# Minibinder mutations at an interface with dihydrolipoamide dehydrogenase

The target is dihydrolipoamide dehydrogenase.

Target sequence: MKISIGFFRCVPSVIYTHPEVAWVGKTEEDLKAENVSYKIGSFPFMANSRAKTVNDSEGFVKILSDSETDKILGVHIIGPIAGEMIAEGVLAMEYGATAEDVARVCHAHPTMSEAFKEAAGSAAFGKPINF

Starting binder sequence: SMHLPNLRVVIKLRSDDGSYDDNKMSITIIVKYRSRERDGERNSRIIAQIIWRLFGTLGEFQIFLFDLDTGELELFDPN

A model of the two together, with the target as the first chain:
Amino acid sequence: MKISIGFFRCVPSVIYTHPEVAWVGKTEEDLKAENVSYKIGSFPFMANSRAKTVNDSEGFVKILSDSETDKILGVHIIGPIAGEMIAEGVLAMEYGATAEDVARVCHAHPTMSEAFKEAAGSAAFGKPINF
Amino acid sequence: SMHLPNLRVVIKLRSDDGSYDDNKMSITIIVKYRSRERDGERNSRIIAQIIWRLFGTLGEFQIFLFDLDTGELELFDPN
């Protein structure tokens, strides 16, 4: 019983279009209504080596983080495997990760998940790491 | 979860100076649907509204709805 609350707070949504749309956590509209100050990081799949290699490179990863704490508040993905990639966002948020935490984690090269790392770096540091 | 396998989304990025800076990036989303399919237009508007809510602040952002059956192109109004 002690951890059941954490497992159900970050429930992702997925729409199976081509490309897929997936998100978890708060939107900017939600954060503005709550008077929460936030940062935005984003990275296009078009700039990702793996997405280009498989010729499926439309979309973005977008990450919202708290301006004061850098904790991830929301993750929005439109892209070829957004439904699979959103799980990284869910896990990060359930454990209270910052955007910097994600940006510092090794992501294998070449993978589409590197776009997630780059978006996190954009939120944390204000610029994509590998642009 | 929602299964909309017949909706195609095309994403076009344009950057004035090759930077993906939010202030200098132009994003055009084209939601392609078929008006002859049941709920095709309605689902296209639902997905467009979701995309707008999730991504609409990234740079200069526009969404178009394109009906593959008629060839009509409409600028989506999120309001």

All structures and effects on binding described here are computational predictions, not measurements.

## The binder's N-terminal loop and first strand

The first mutant is H3I + L7H. In the starting binder, His3 rests against target Tyr16, while Leu7 contacts target Thr17 and shares a backbone hydrogen bond with His18. Predicted binding is essentially unchanged, so the start remains the running best. Both new residues only graze the target, and binder Met2 and Ile47 lose contact with target Ile15, suggesting that this packing contributes little.

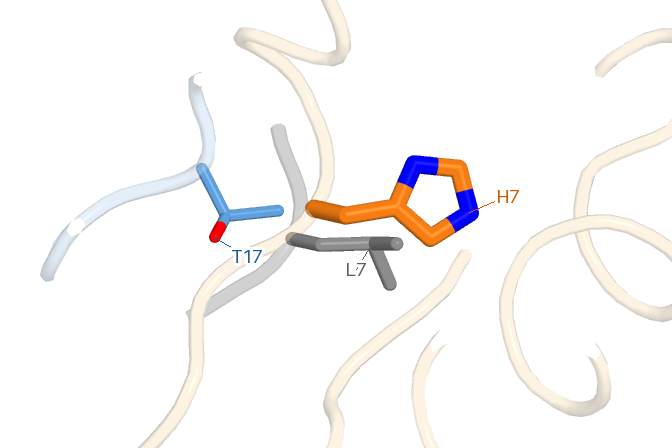
L7H beside target Thr17, with the old side chain in gray, the new one in orange and the target in blue. Each close-up shows one of several predicted models, with close polar atoms joined by dashes; the discussion ignores those that don't recur across predictions.

V9I alters a strand residue that contacts target Pro19 and pairs with the backbone of His18. The mutation is predicted to boost binding and is carried forward. Ile9 keeps both interactions and also reaches target Thr17 and Ile78, while binder Ile47 gains contact with Thr17. The extra carbon probably fills space while preserving the β-branching that suits a strand.

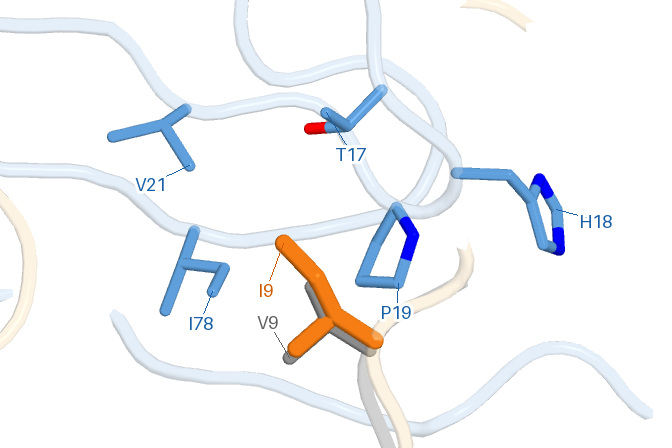
V9I among target Thr17, His18, Pro19, Val21 and Ile78.

## The binder's helix and interface loops

S1I + F55L changes the terminal serine, which skims target Val14 and Tyr16, and a helix phenylalanine seated against target Lys62, His76, Ile77 and Ile78. The calculation strongly disfavors the pair, which is dropped. Ile1 meets target Tyr16, but Leu55 has only a contact with target Phe60 and a backbone hydrogen bond to Lys62. Binder Ile11 and Leu13 also lose contacts. Removal of the ring is the likelier cause, although neither mutation is tested alone.

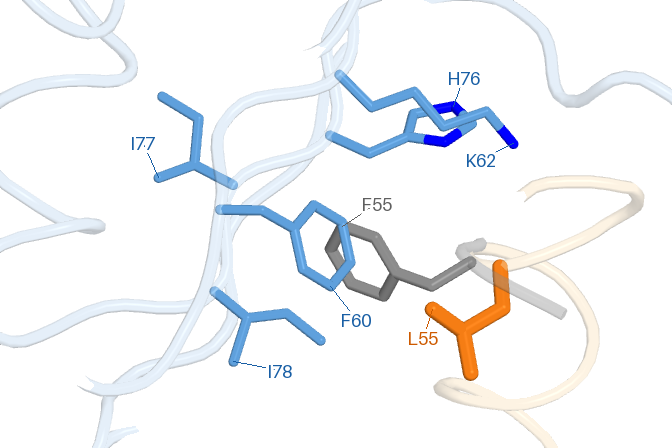
F55L with target Phe60, Lys62, His76, Ile77 and Ile78.

D22L replaces a loop aspartate that scarcely reaches target Lys127. This mutant is predicted to bind better and becomes the running best. Leu22 lies across target Ser42, Phe43, Pro44 and Phe60, a largely nonpolar patch that probably suits a hydrocarbon better than a carboxylate. That gain apparently outweighs the lost contacts of binder Ile11 with target Phe60 and of binder Ile47 with target Thr17.

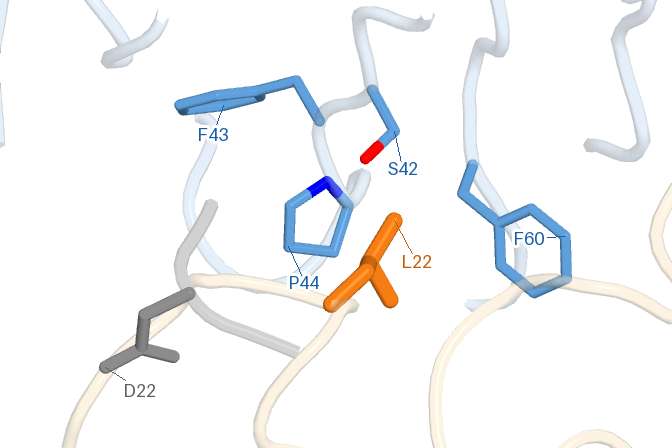
D22L against target Ser42, Phe43, Pro44 and Phe60, with the previous binder overlaid on the new pose.

H3M exchanges the histidine that leans on target Tyr16. The calculation shows no appreciable difference, and His3 stays. Met3 touches the same tyrosine, while binder Met2 loses contact with target Ile15. Position 3 does not seem to need an imidazole.

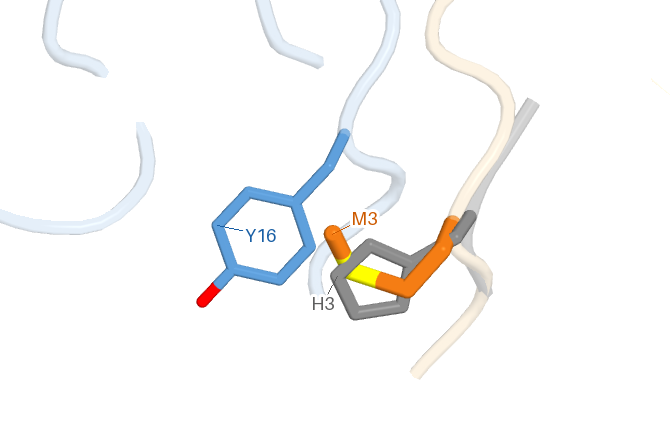
H3M next to target Tyr16.

L58A shortens a leucine just beyond the helix that contacts target Phe60 and Lys62. It is predicted to diminish binding and is not kept. Ala58 makes no lasting contact, and although binder Ile11 gains interactions, binder Tyr20 and Leu22 lose some. The leucine probably covers the aromatic ring and the aliphatic stem of the lysine, and may help seat the loop bearing Leu22.

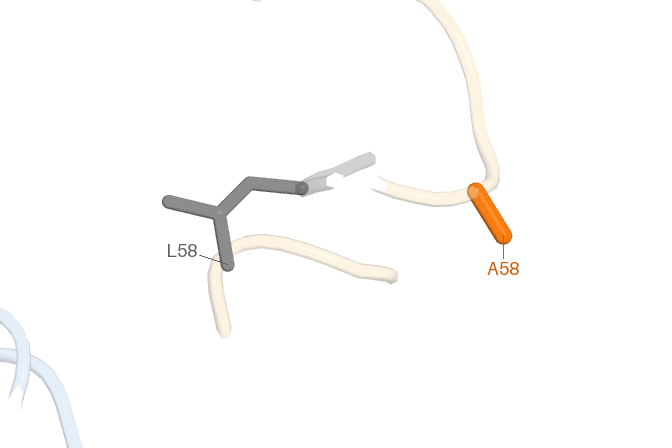
L58A with the previous binder overlaid on the new pose and no target residue near enough to draw.

T57S removes a methyl group from a loop threonine that both touches and hydrogen-bonds to target Glu28. Predicted binding holds level, leaving the running best as it is. Ser57 retains the hydrogen bond without the packing, so the methyl appears dispensable.

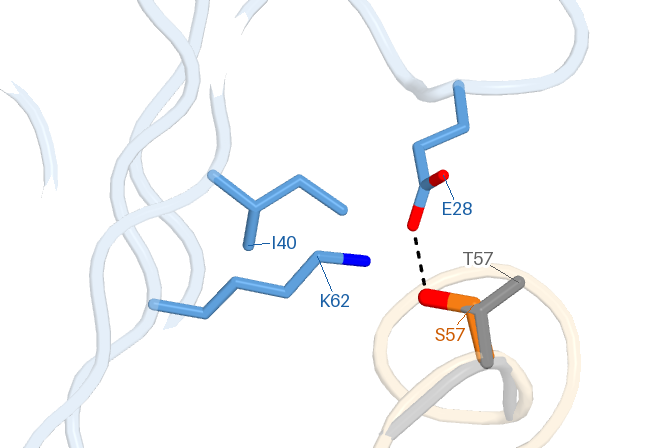
T57S near target Glu28, Ile40 and Lys62.

Y20D + I47V combines a loop mutation with one in the helix. Binder Tyr20 contacts target Pro44, Met46, Ala47 and Phe131, and binder Ile47 contacts target Ile15. The pair is favored by the calculation and joins V9I and D22L in the running best. Asp20 sits against target Phe43 and Ala47, and Val47 still reaches Ile15. Binder Ile11 trades target Glu58 for Ser57 and Phe60, binder Ile51 gains target Val21, and binder Ile9 and Leu13 each lose a contact. Smaller side chains may let the interface settle differently, but the benefit cannot be assigned to either mutation.

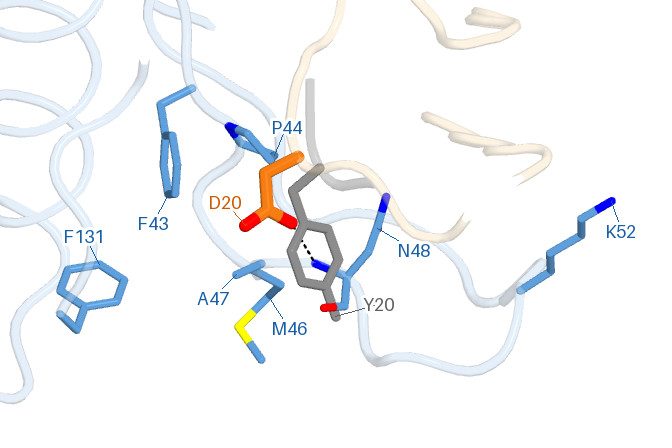
Y20D among target Phe43, Pro44, Met46, Ala47, Asn48, Lys52 and Phe131.

D20A trims the new aspartate beside target Phe43 and Ala47. The mutant is predicted to bind about equally well, and Asp20 is retained. Ala20 only brushes target Pro44, which suggests that the preceding gain depends on neither the aspartate's charge nor its contacts.

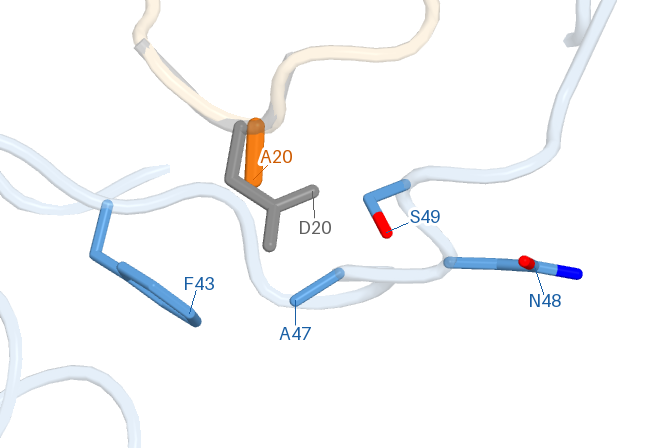
D20A near target Phe43, Ala47, Asn48 and Ser49.

## Polar contacts with target His18, Glu28 and Asp56

L7H, now alone, replaces the leucine that contacts target Thr17 and bonds to the backbone of His18. The calculation is indifferent, and Leu7 stays. His7 gives up the Thr17 contact but this time keeps the hydrogen bond, while binder Ile9 regains target Ile78. Both mutants containing L7H point to a minor role for this side chain.

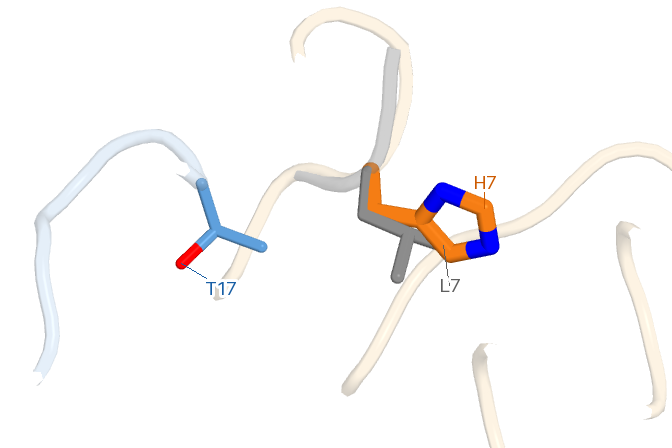
L7H alongside target Thr17.

T57S recurs in the updated running best, where the threonine still touches and hydrogen-bonds to target Glu28. Again predicted binding hardly moves, and the mutation is not adopted. Serine preserves the hydrogen bond, so either hydroxyl side chain seems adequate.

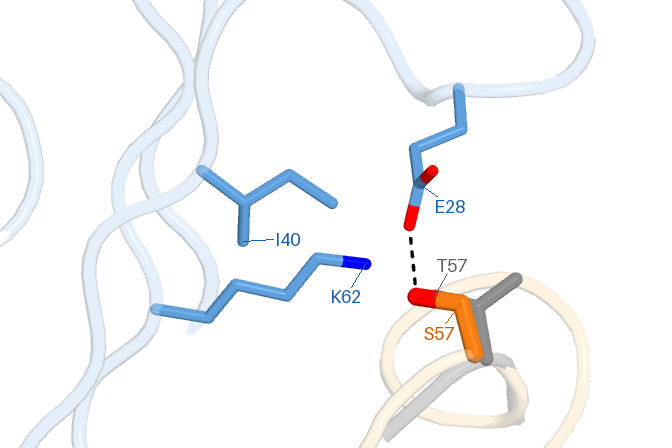
T57S with target Glu28, Ile40 and Lys62.

K12R changes a strand lysine that forms a salt bridge with target Asp56. The predicted effect is neutral, and Lys12 remains. Arg12 forms the same bridge, and its larger guanidinium group apparently adds nothing.

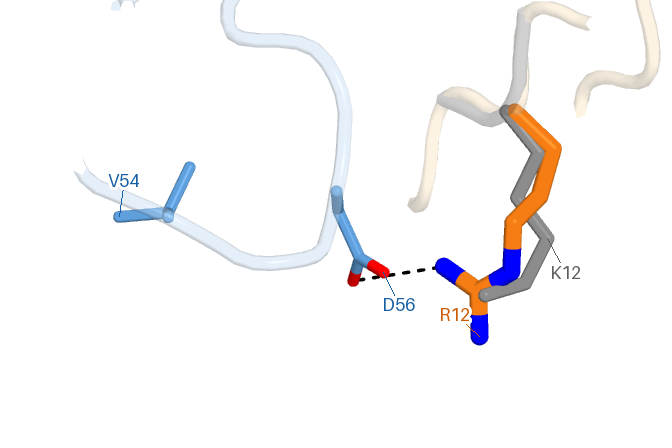
K12R beside target Val54 and Asp56.

## The binder's helix tip and N-terminal segment

F55Y adds a hydroxyl to the ring lodged among target Phe60, Lys62, His76, Ile77 and Ile78. This mutant is predicted to bind far worse and is discarded. Tyr55 keeps most of the packing and even hydrogen-bonds to the backbone of Ile77 and Ile78. However, contacts rearrange elsewhere: binder Ile11 leaves target Ser57 and Phe60, and binder Leu22 leaves target Phe43. The new bonds probably fail to repay the cost of desolvating and accommodating a hydroxyl in a site that fits phenylalanine closely.

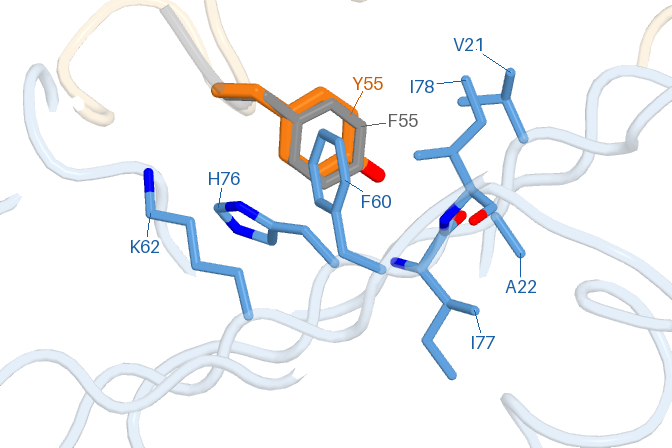
F55Y among target Val21, Ala22, Phe60, Lys62, His76, Ile77 and Ile78.

L4I + F55L changes the same phenylalanine together with binder Leu4, whose backbone bonds to that of target Tyr16. The pair is predicted to diminish binding sharply, so the running best stands. The binder shifts, Ile4 loses the hydrogen bond, and Leu55 again fails to reach target His76, Ile77 and Ile78. A new salt bridge from binder Arg8 to target Glu58 evidently does not compensate. The two F55L mutants together implicate loss of the ring, though L4I may contribute here.

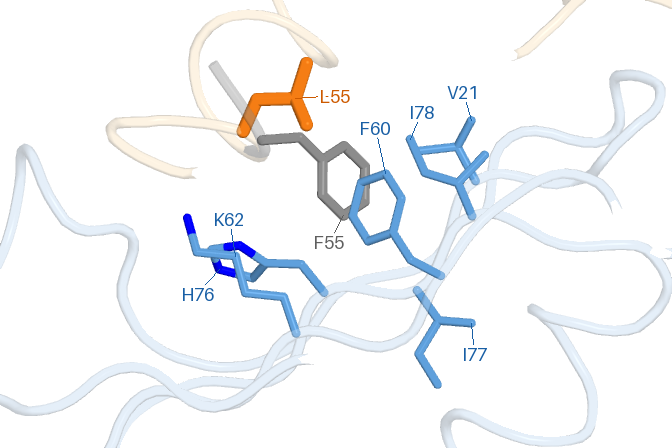
F55L with target Val21, Phe60, Lys62, His76, Ile77 and Ile78.

L13F + L54I alters two binder leucines. Leu13, on the strand, contacts target Ser57 and Phe60. Leu54, in the helix, lies against target Trp23 and His76 and makes backbone hydrogen bonds to Lys62 and His76. The mutant is heavily disfavored by the calculation and is set aside. Phe13 contacts target Met46 and Phe60, Ile54 keeps its packing but loses the bond to His76, and binder Ile11 parts from Ser57 and Phe60. Added bulk on the strand, β-branching in the helix, or both could be responsible.

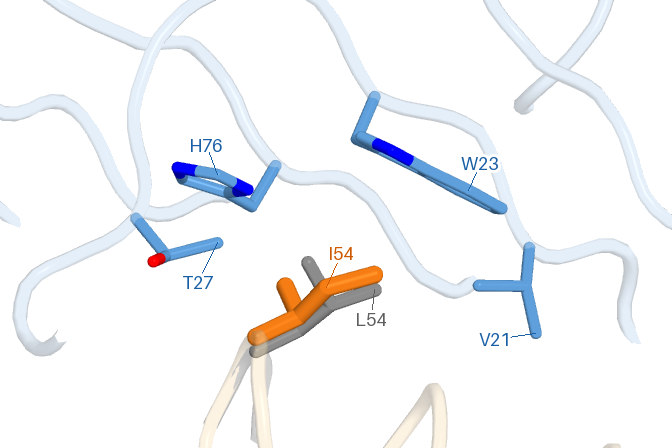
L54I near target Val21, Trp23, Thr27 and His76.

L4A + P5G replaces the leucine that pairs with the backbone of target Tyr16 and a proline that only skirts that residue. Predicted binding is worse, and neither mutation is kept. Ala4 and Gly5 make only glancing contact, and binder positions 2 and 4 both lose their backbone bonds to Tyr16. Exchanging rigid proline for flexible glycine may loosen the loop, but this cannot be separated from removal of the leucine.

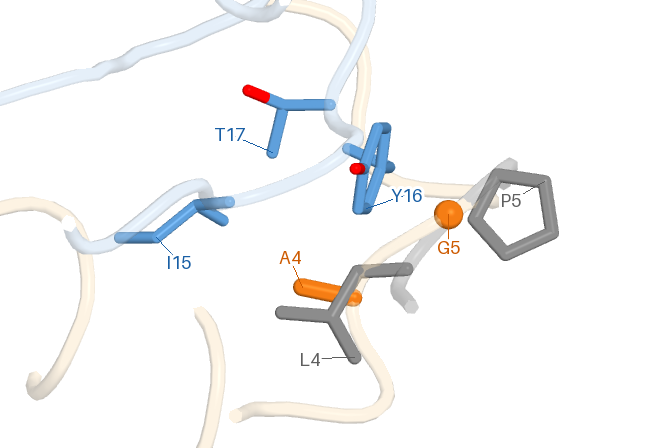
L4A + P5G beside target Ile15, Tyr16 and Thr17.

## The interface as a whole

The best design overall carries V9I + Y20D + D22L + I47V. It is predicted to bind far better than the start, with a confidently modelled interface.

Final binder sequence: SMHLPNLRIVIKLRSDDGSDDLNKMSITIIVKYRSRERDGERNSRIVAQIIWRLFGTLGEFQIFLFDLDTGELELFDPN

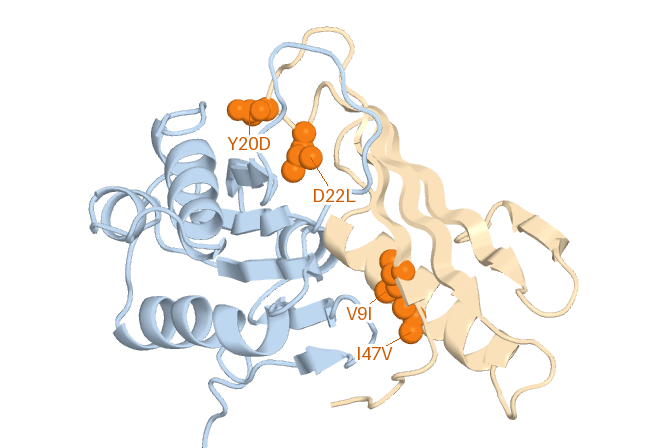
The final complex, with the target in pale blue, the binder in pale orange and side chains that differ from the start as orange spheres.

The predictions favor a binder that covers the surface around target Phe60, His76 and Ile78 with closely fitting nonpolar side chains. Single mutations support phenylalanine at binder position 55, leucine at 58, isoleucine at 9, and leucine at 22, which extends coverage to target Phe43 and Pro44. Paired mutations suggest, less directly, keeping leucine at binder positions 13 and 54 and combining a small residue at 20 with valine at 47.

Around this core, the favored designs pair their N-terminal backbone with target Val14, Tyr16 and His18, and offer a positive charge from position 12 to target Asp56 and a hydroxyl from position 57 to target Glu28. Those last two interactions tolerate conservative swaps, though their removal is untested, and binder positions 3 and 7 accept the replacements tried. The calculations argue against adding a hydroxyl at position 55 or truncating Leu58. On the evidence of pairs, they also disfavor removing the ring at 55, combining bulk at 13 with β-branching at 54, and stripping the side chains from binder Leu4 and Pro5.